# Reshaping an antibody Fv against DNA damage-inducible protein I

The target is DNA damage-inducible protein I from Pseudomonadota: MRVEITVAKTQTLPPGALDALAEELTRRLNEHFPDDEAHVSVRYASANNLTVMGKGKEAREQVSHILQETWESADDWFPQ

The starting Fv, numbered sequentially along each chain: VH: QITLKESGPTLVKPTQTLTLTCTFSGFFNGLFKRIVSWIRQPPGKALEWLASISDDDKKYYNPSLKSRLTVTKDTSKNQVVLTMTNMDPVDTATYYCARKIQRYFGYWGQGTLVTVSS VL: DIQMTQSPSSLSTSVGDRVTITCRASQDIDYYLAWYQQKPGKAPKLLIYDASFRQSGVASRFSGSGSGTDFTFTISSLQPEDVATYFCQQSYSSPATFGQGTKLEIK

Co-folded model of the target and the binder:
Amino acid sequence: MRVEITVAKTQTLPPGALDALAEELTRRLNEHFPDDEAHVSVRYASANNLTVMGKGKEAREQVSHILQETWESADDWFPQ
Amino acid sequence: QITLKESGPTLVKPTQTLTLTCTFSGFFNGLFKRIVSWIRQPPGKALEWLASISDDDKKYYNPSLKSRLTVTKDTSKNQVVLTMTNMDPVDTATYYCARKIQRYFGYWGQGTLVTVSS
Amino acid sequence: DIQMTQSPSSLSTSVGDRVTITCRASQDIDYYLAWYQQKPGKAPKLLIYDASFRQSGVASRFSGSGSGTDFTFTISSLQPEDVATYFCQQSYSSPATFGQGTKLEIK
């Protein structure tokens, strides 16, 4: 499973935040999909976007759920 | 960490209008629409979804109650407000606000009991 | 509206026992079903989403299965802290609707 996330350049995050998100999301996705190794990339771009490849529509919805959980719990994996 | 808290009156007389406020702590900017919902639970009965509002100001209402409900937001105060008109004793319930994670209600306020009686 | 019917309405069992609760939808809802736990005087807590996926931080003894109209929630080994009401919720179509709940008690 490949997951590609872009964060809008207008959202200036602390240094290292995108790499930390990629690591944490990879960990959570490997827990939820143990039979399908997750490869996560996170980068800045002109707009926010989520692309999931190598899986069907159902998996994309579940990945979106996990991403939202991860994004909204940053204190758990990226303490300031 | 997202937290939600309901505030408003705990006692309302029949025919009065109920106004409830949901206040968020830890306001989030992010990849996802912030959808906040109102859900009530009469004592000993099932939960009932009432209304939702997203941060792009789209509003959704339970069709069975739509004529009595208004949901609004104040982004500067991190608040969502529910107004329910013509209250009746059958509307006695605990009222919750909740944050949606995708299709489901992932974070809930503690709830506020609203009693409708003379 | 999609009606959600739970069975049983109440259940009394022992610590360490396997608990099974069922939920039936009045129409096919695919896998768009959640399970919540609600302790007395407290807000609901999301345990399972999309029929079978555990929410972050939920103990592994909680699980869900099913699709279509028939869904099952399981506690593999009941713990004292699991005393609560459990209910399902469909998210296939608006309005979201909830089961009436199953009250779980310890003998």

All structures and effects on binding here are a prediction model's plausible guesses, not measurements.

## The heavy loops and CDR-L2

The first variant combines heavy I101->L and light P95->S. Heavy I101 rests against target H65, Q68 and E69, while light P95 makes no lasting contact. Compared with the starting design, this binder shows a predicted gain in affinity. Leucine keeps the same partners and serine finds none, but heavy F28 now reaches target W71 and A74. The Fv may sit better, though neither swap can be credited alone. Both enter the reference, the best design so far, on which each new variant is built.

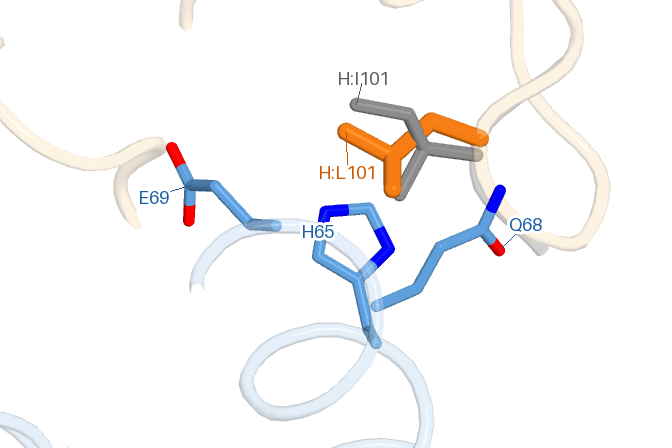
Heavy I101->L beside target H65, Q68 and E69, with the old side chain gray, the new one orange and target residues blue. The close-ups each come from a single predicted structure, whose polar contacts are dashed; the description keeps to bonds found in a majority of the models.

Heavy F28->H alters the ring lying against target W71 and A74. The model expects roughly unaltered binding, so the reference stays. Histidine leans on target E72 instead, suggesting that a more polar ring can serve here.

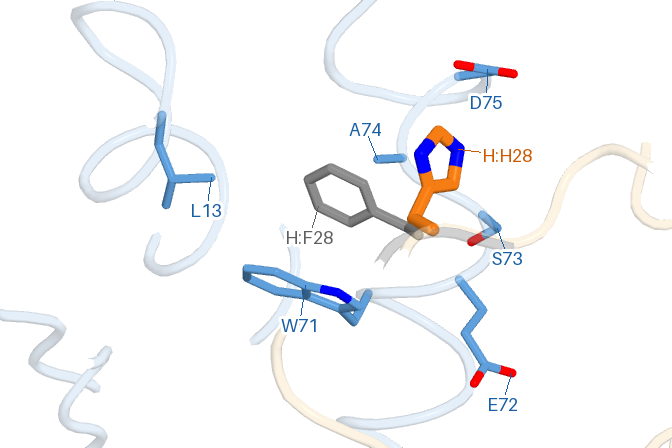
Heavy F28->H near target W71, E72 and A74.

Heavy Y104->R comes with light F53->Y. The tyrosine grazes target H65, and the phenylalanine meets target H32 and Q62. Predicted affinity trails the reference's by far, and both swaps are dropped. The model cannot place this binder reliably, so no contacts explain the loss.

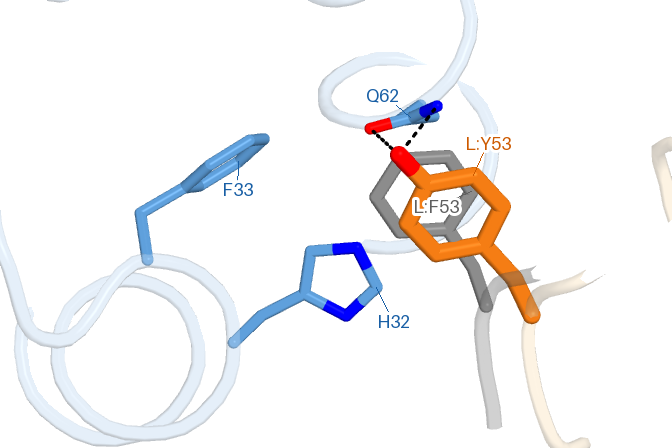
Light F53->Y near target H32, F33 and Q62.

Heavy Y104->L and light R54->H change residues that only brush target H65 and H32, respectively. This variant seems, in the model, to bind about as strongly as the reference, which stands. Both new side chains remain marginal, probably contributing little.

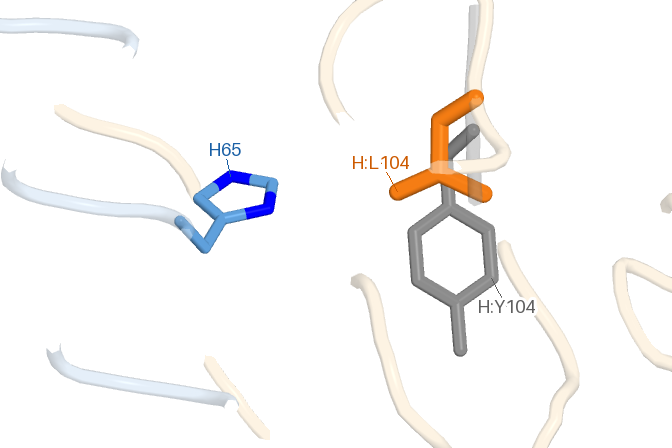
Heavy Y104->L beside target H65.

Light F53->N replaces the ring against target H32 and Q62 with a small amide. The model suggests that this leaves affinity higher than before. Asparagine keeps both neighbours and hydrogen-bonds to target Q62, while light Y32 gains a bond to target K57. This polar patch appears to reward a compact hydrogen-bonding partner. The swap joins the reference.

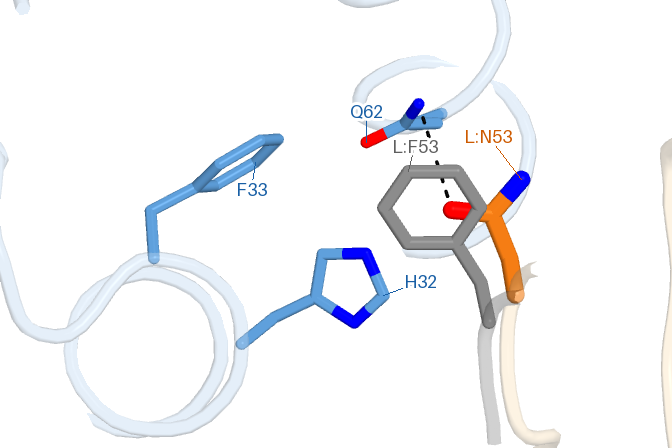
Light F53->N near target H32, F33 and Q62.

## Along the target helix around Q68

Heavy Q102->L is paired with light N53->F, which restores the ring beside target H32 and Q62. The glutamine hydrogen-bonds to target S64 and Q68 and touches H65. Against the reference, this binder shows a large predicted loss of affinity and is discarded. Leucine preserves the packing and a backbone bond to target Q68, but both positions lose their side-chain hydrogen bonds. Undoing the previous gain likely explains part of the drop, and losing glutamine's amide may add to it.

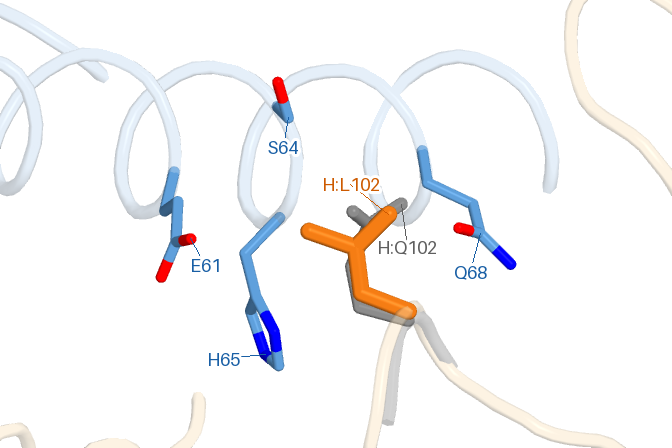
Heavy Q102->L against target S64, H65 and Q68.

Next come heavy L31->M and light D30->E. The leucine touches target N48, L67 and W71, and the aspartate has no regular partner. The model expects essentially unaltered binding, and neither is kept. Methionine adds target V7 and glutamate skims target K57, apparently too little to matter.

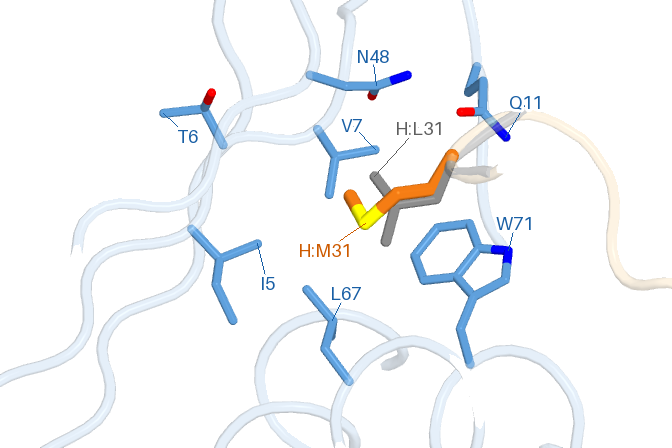
Heavy L31->M among target V7, N48, L67 and W71.

Heavy Q102->Y and light Y49->R change two neighbours of target H65, the glutamine also bonding to target S64 and Q68. Computed affinity falls far short of the reference, which stays. No dependable structure emerges, so crowding by tyrosine or a poorly accommodated arginine charge is only conjecture.

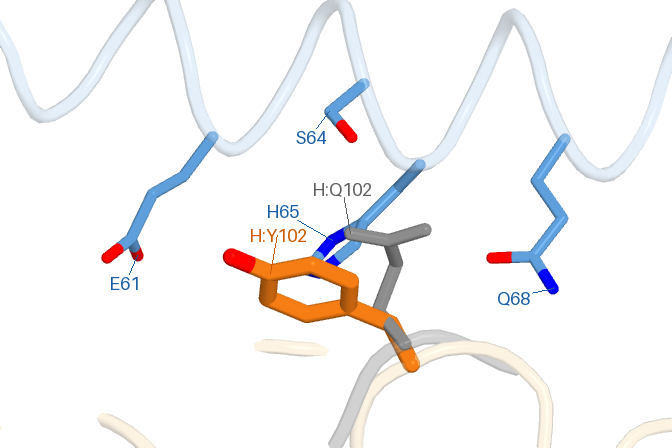
Heavy Q102->Y near target S64, H65 and Q68.

## The flanks at CDR-H1 and CDR-L2

Heavy N29->L accompanies heavy R103->K. The asparagine has a backbone hydrogen bond with target W71, and the arginine has no persistent contact. This variant is predicted to bind more strongly than the reference. Leucine settles against target L13 and W71, heavy F27 gains target W71 and A74, and heavy F28 adds a backbone bond with target Q11. Heavy L31 meanwhile leaves target L67 and W71. Better coverage of this hydrophobic patch is the likely reason, although the lysine's share is untested. Both swaps carry forward.

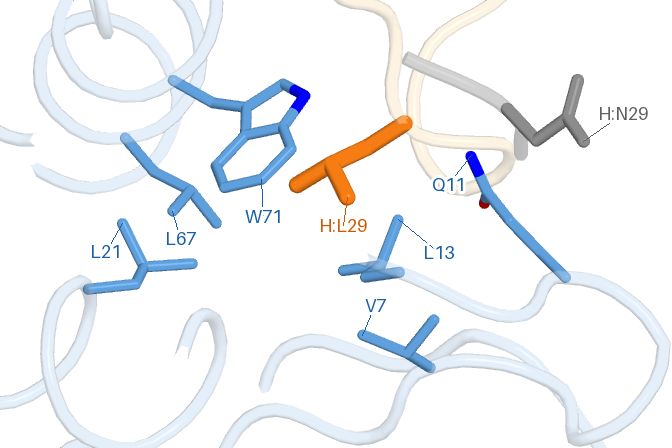
Heavy N29->L near target Q11, L13 and W71, with the old binder laid onto the new pose.

Light S56->R changes a residue with a backbone bond to target E69. The model leaves affinity about where it was, so serine stays. Arginine forms a salt bridge with target E31 but lies against the positive target R28, and attraction and repulsion may cancel.

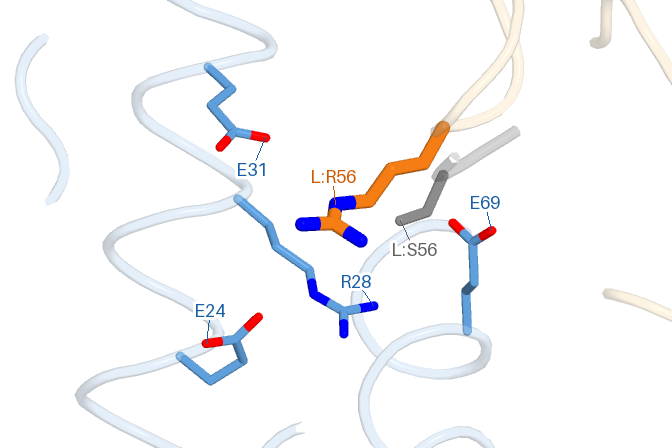
Light S56->R near target R28, E31 and E69.

Heavy L29->A and L31->T shorten two leucines, the first touching target L13 and W71, the second target N48 and N49. Relative to the reference, the binder shows a predicted loss of affinity, so both leucines remain. Alanine reaches only target Q11, threonine only target N48, and heavy F28 loses its backbone bonds. Nonpolar bulk probably helps seat this loop.

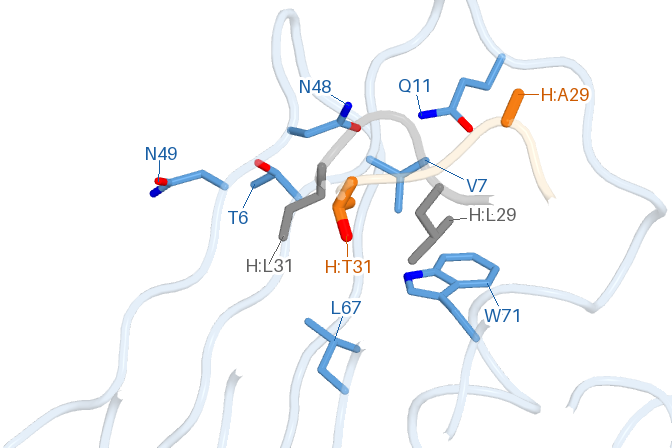
Heavy L29->A and L31->T near target Q11, N48, N49 and W71.

Heavy F27->H and light N53->H act on separate patches, at target W71 and A74 and at target H32 and Q62. The model expects little change in binding, and the reference holds. Both histidines retain those partners and add hydrogen bonds, to target D75 and Q62 respectively. Such bonds may merely replace bonds to water.

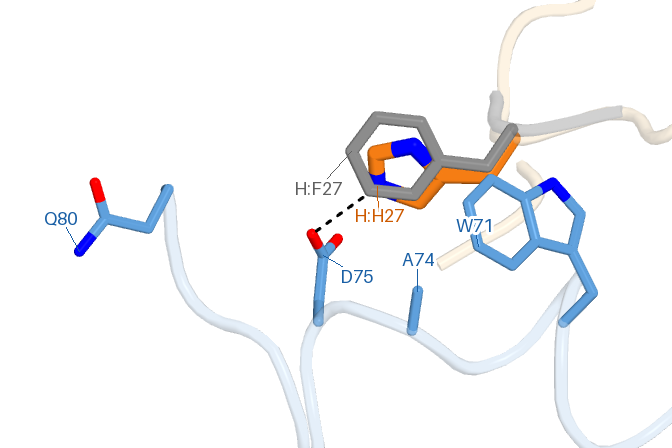
Heavy F27->H beside target W71, A74 and D75.

## The heavy chain around target Q68 and E72

Heavy L101->I and Q102->I both face target H65 and Q68, with the glutamine bonding to target S64 and Q68. Their predicted affinity trails that of the reference, and neither is adopted. Packing at both positions survives, but the amide's hydrogen bonds vanish. That again suggests a need for polarity at heavy 102, though the reversal at heavy 101 may also cost something.

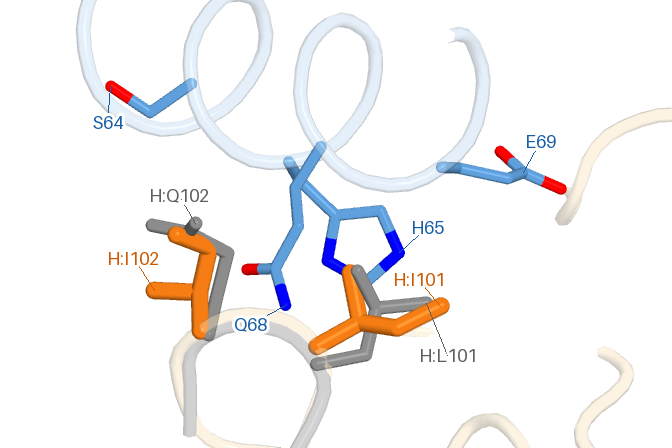
Heavy L101->I and Q102->I against target S64, H65, Q68 and E69.

Heavy L31->V and F32->L trim side chains that touch target N48 and N49, and target L67 and Q68, respectively. The modelled variant binds far less strongly than the reference and is set aside. Both positions keep their partners, so their own contacts do not explain this. Heavy L29 loses target L13 and heavy F28 its bond with target W71, hinting that the loop shifts.

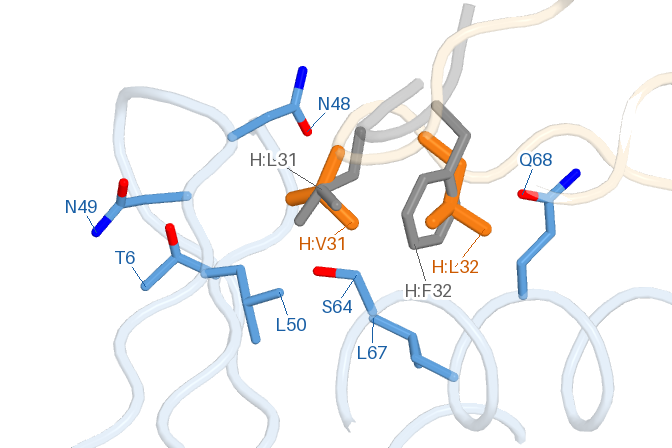
Heavy L31->V and F32->L near target N48, N49, L67 and Q68.

Heavy R99->E reverses the charge of a residue salt-bridged to target E72. The model puts affinity lower than before, so arginine stays. Two carboxylates now sit close together, most likely turning attraction into repulsion.

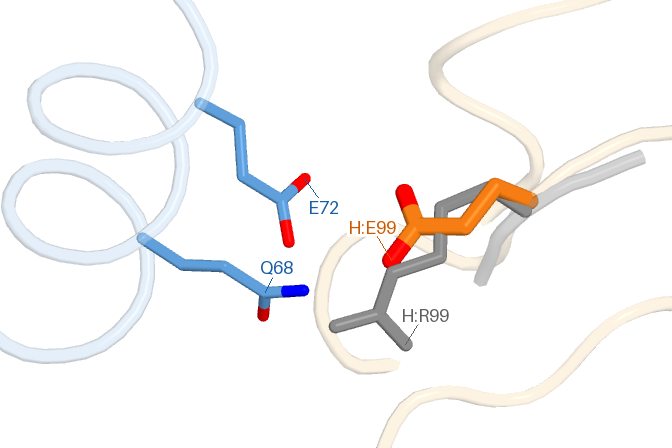
Heavy R99->E near target Q68 and E72.

## Heavy F28 and the light loops

Heavy F28->L comes with light Y31->L. The phenylalanine has backbone bonds with target Q11 and W71, while the tyrosine touches target E58 and hydrogen-bonds to E61. The binder shows a large computed loss of affinity against the reference, which stands. Heavy L28 has no stable contact, and light L31 keeps only target E58. Either loss could be responsible.

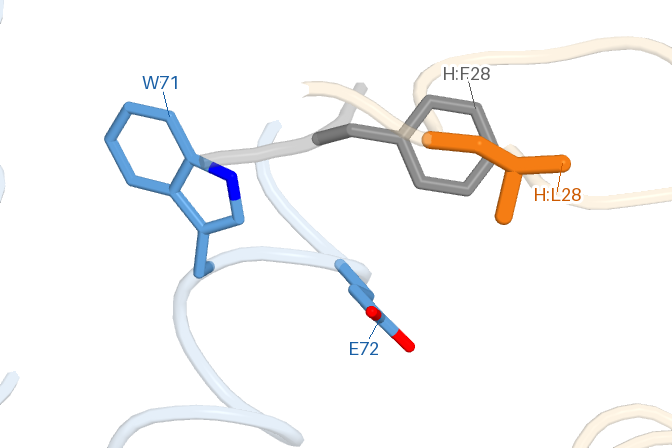
Heavy F28->L near target W71 and E72.

Heavy F28->T and light S56->D change residues with backbone bonds, the first to target Q11 and W71, the second to target E69. The model expects greatly diminished binding, and neither is kept. Threonine disengages, while aspartate bridges to target R28 but approaches the acidic target E31 and E69. Repulsion may contribute, and heavy 28 may need a ring to position its backbone, consistent with the earlier tolerance of histidine.

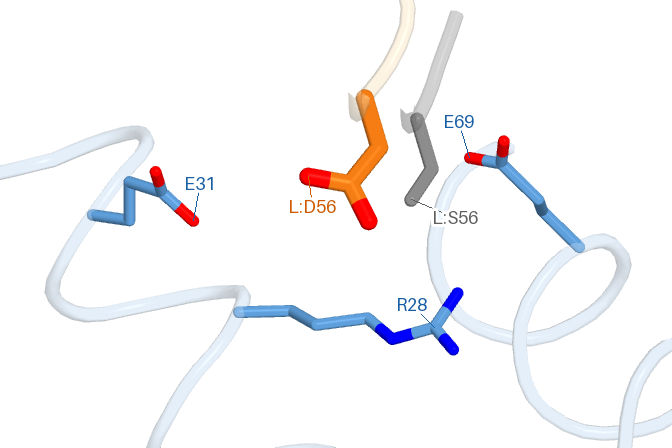
Light S56->D among target R28, E31 and E69.

## The whole interface

The best design carries heavy N29->L, I101->L and R103->K with light F53->N and P95->S, and is predicted to bind far better than the start.

Its sequence: VH: QITLKESGPTLVKPTQTLTLTCTFSGFFLGLFKRIVSWIRQPPGKALEWLASISDDDKKYYNPSLKSRLTVTKDTSKNQVVLTMTNMDPVDTATYYCARKLQKYFGYWGQGTLVTVSS VL: DIQMTQSPSSLSTSVGDRVTITCRASQDIDYYLAWYQQKPGKAPKLLIYDASNRQSGVASRFSGSGSGTDFTFTISSLQPEDVATYFCQQSYSSSATFGQGTKLEIK

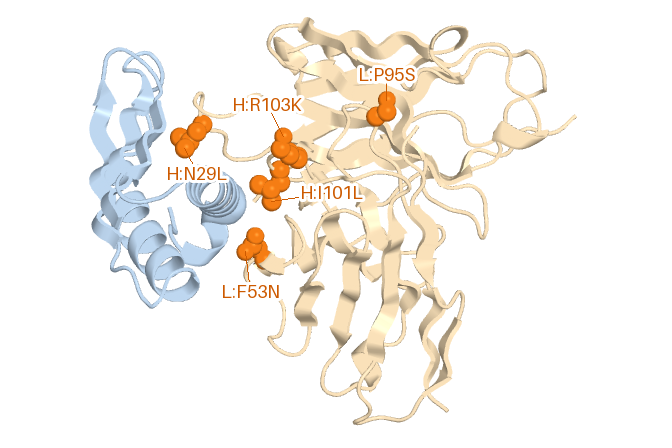
The final complex, with the target pale blue, the binder pale orange and side chains that differ from the start as orange spheres.

Along the target's E58 to E72 stretch, the predictions favor a hydrogen-bonding glutamine at heavy 102 for target S64 and Q68, an aliphatic side chain at heavy 101, and a positive charge at heavy 99 opposite target E72. Light Y31 and Y32 supply hydrogen bonds to target E61.

Around target L13, N48, L67 and W71, they favor a bulky CDR-H1, with rings at heavy 27, 28 and 32 and long nonpolar side chains at heavy 29 and 31. Target H32 and Q62 suit asparagine or histidine at light 53.

The predictions discourage shrinking the CDR-H1 side chains to small or ringless ones, replacing the amide at heavy 102, and placing acids beside target E69 or E72. The preferences at heavy 99 and light 53 rest on single swaps. Most others come from pairs and are less certain.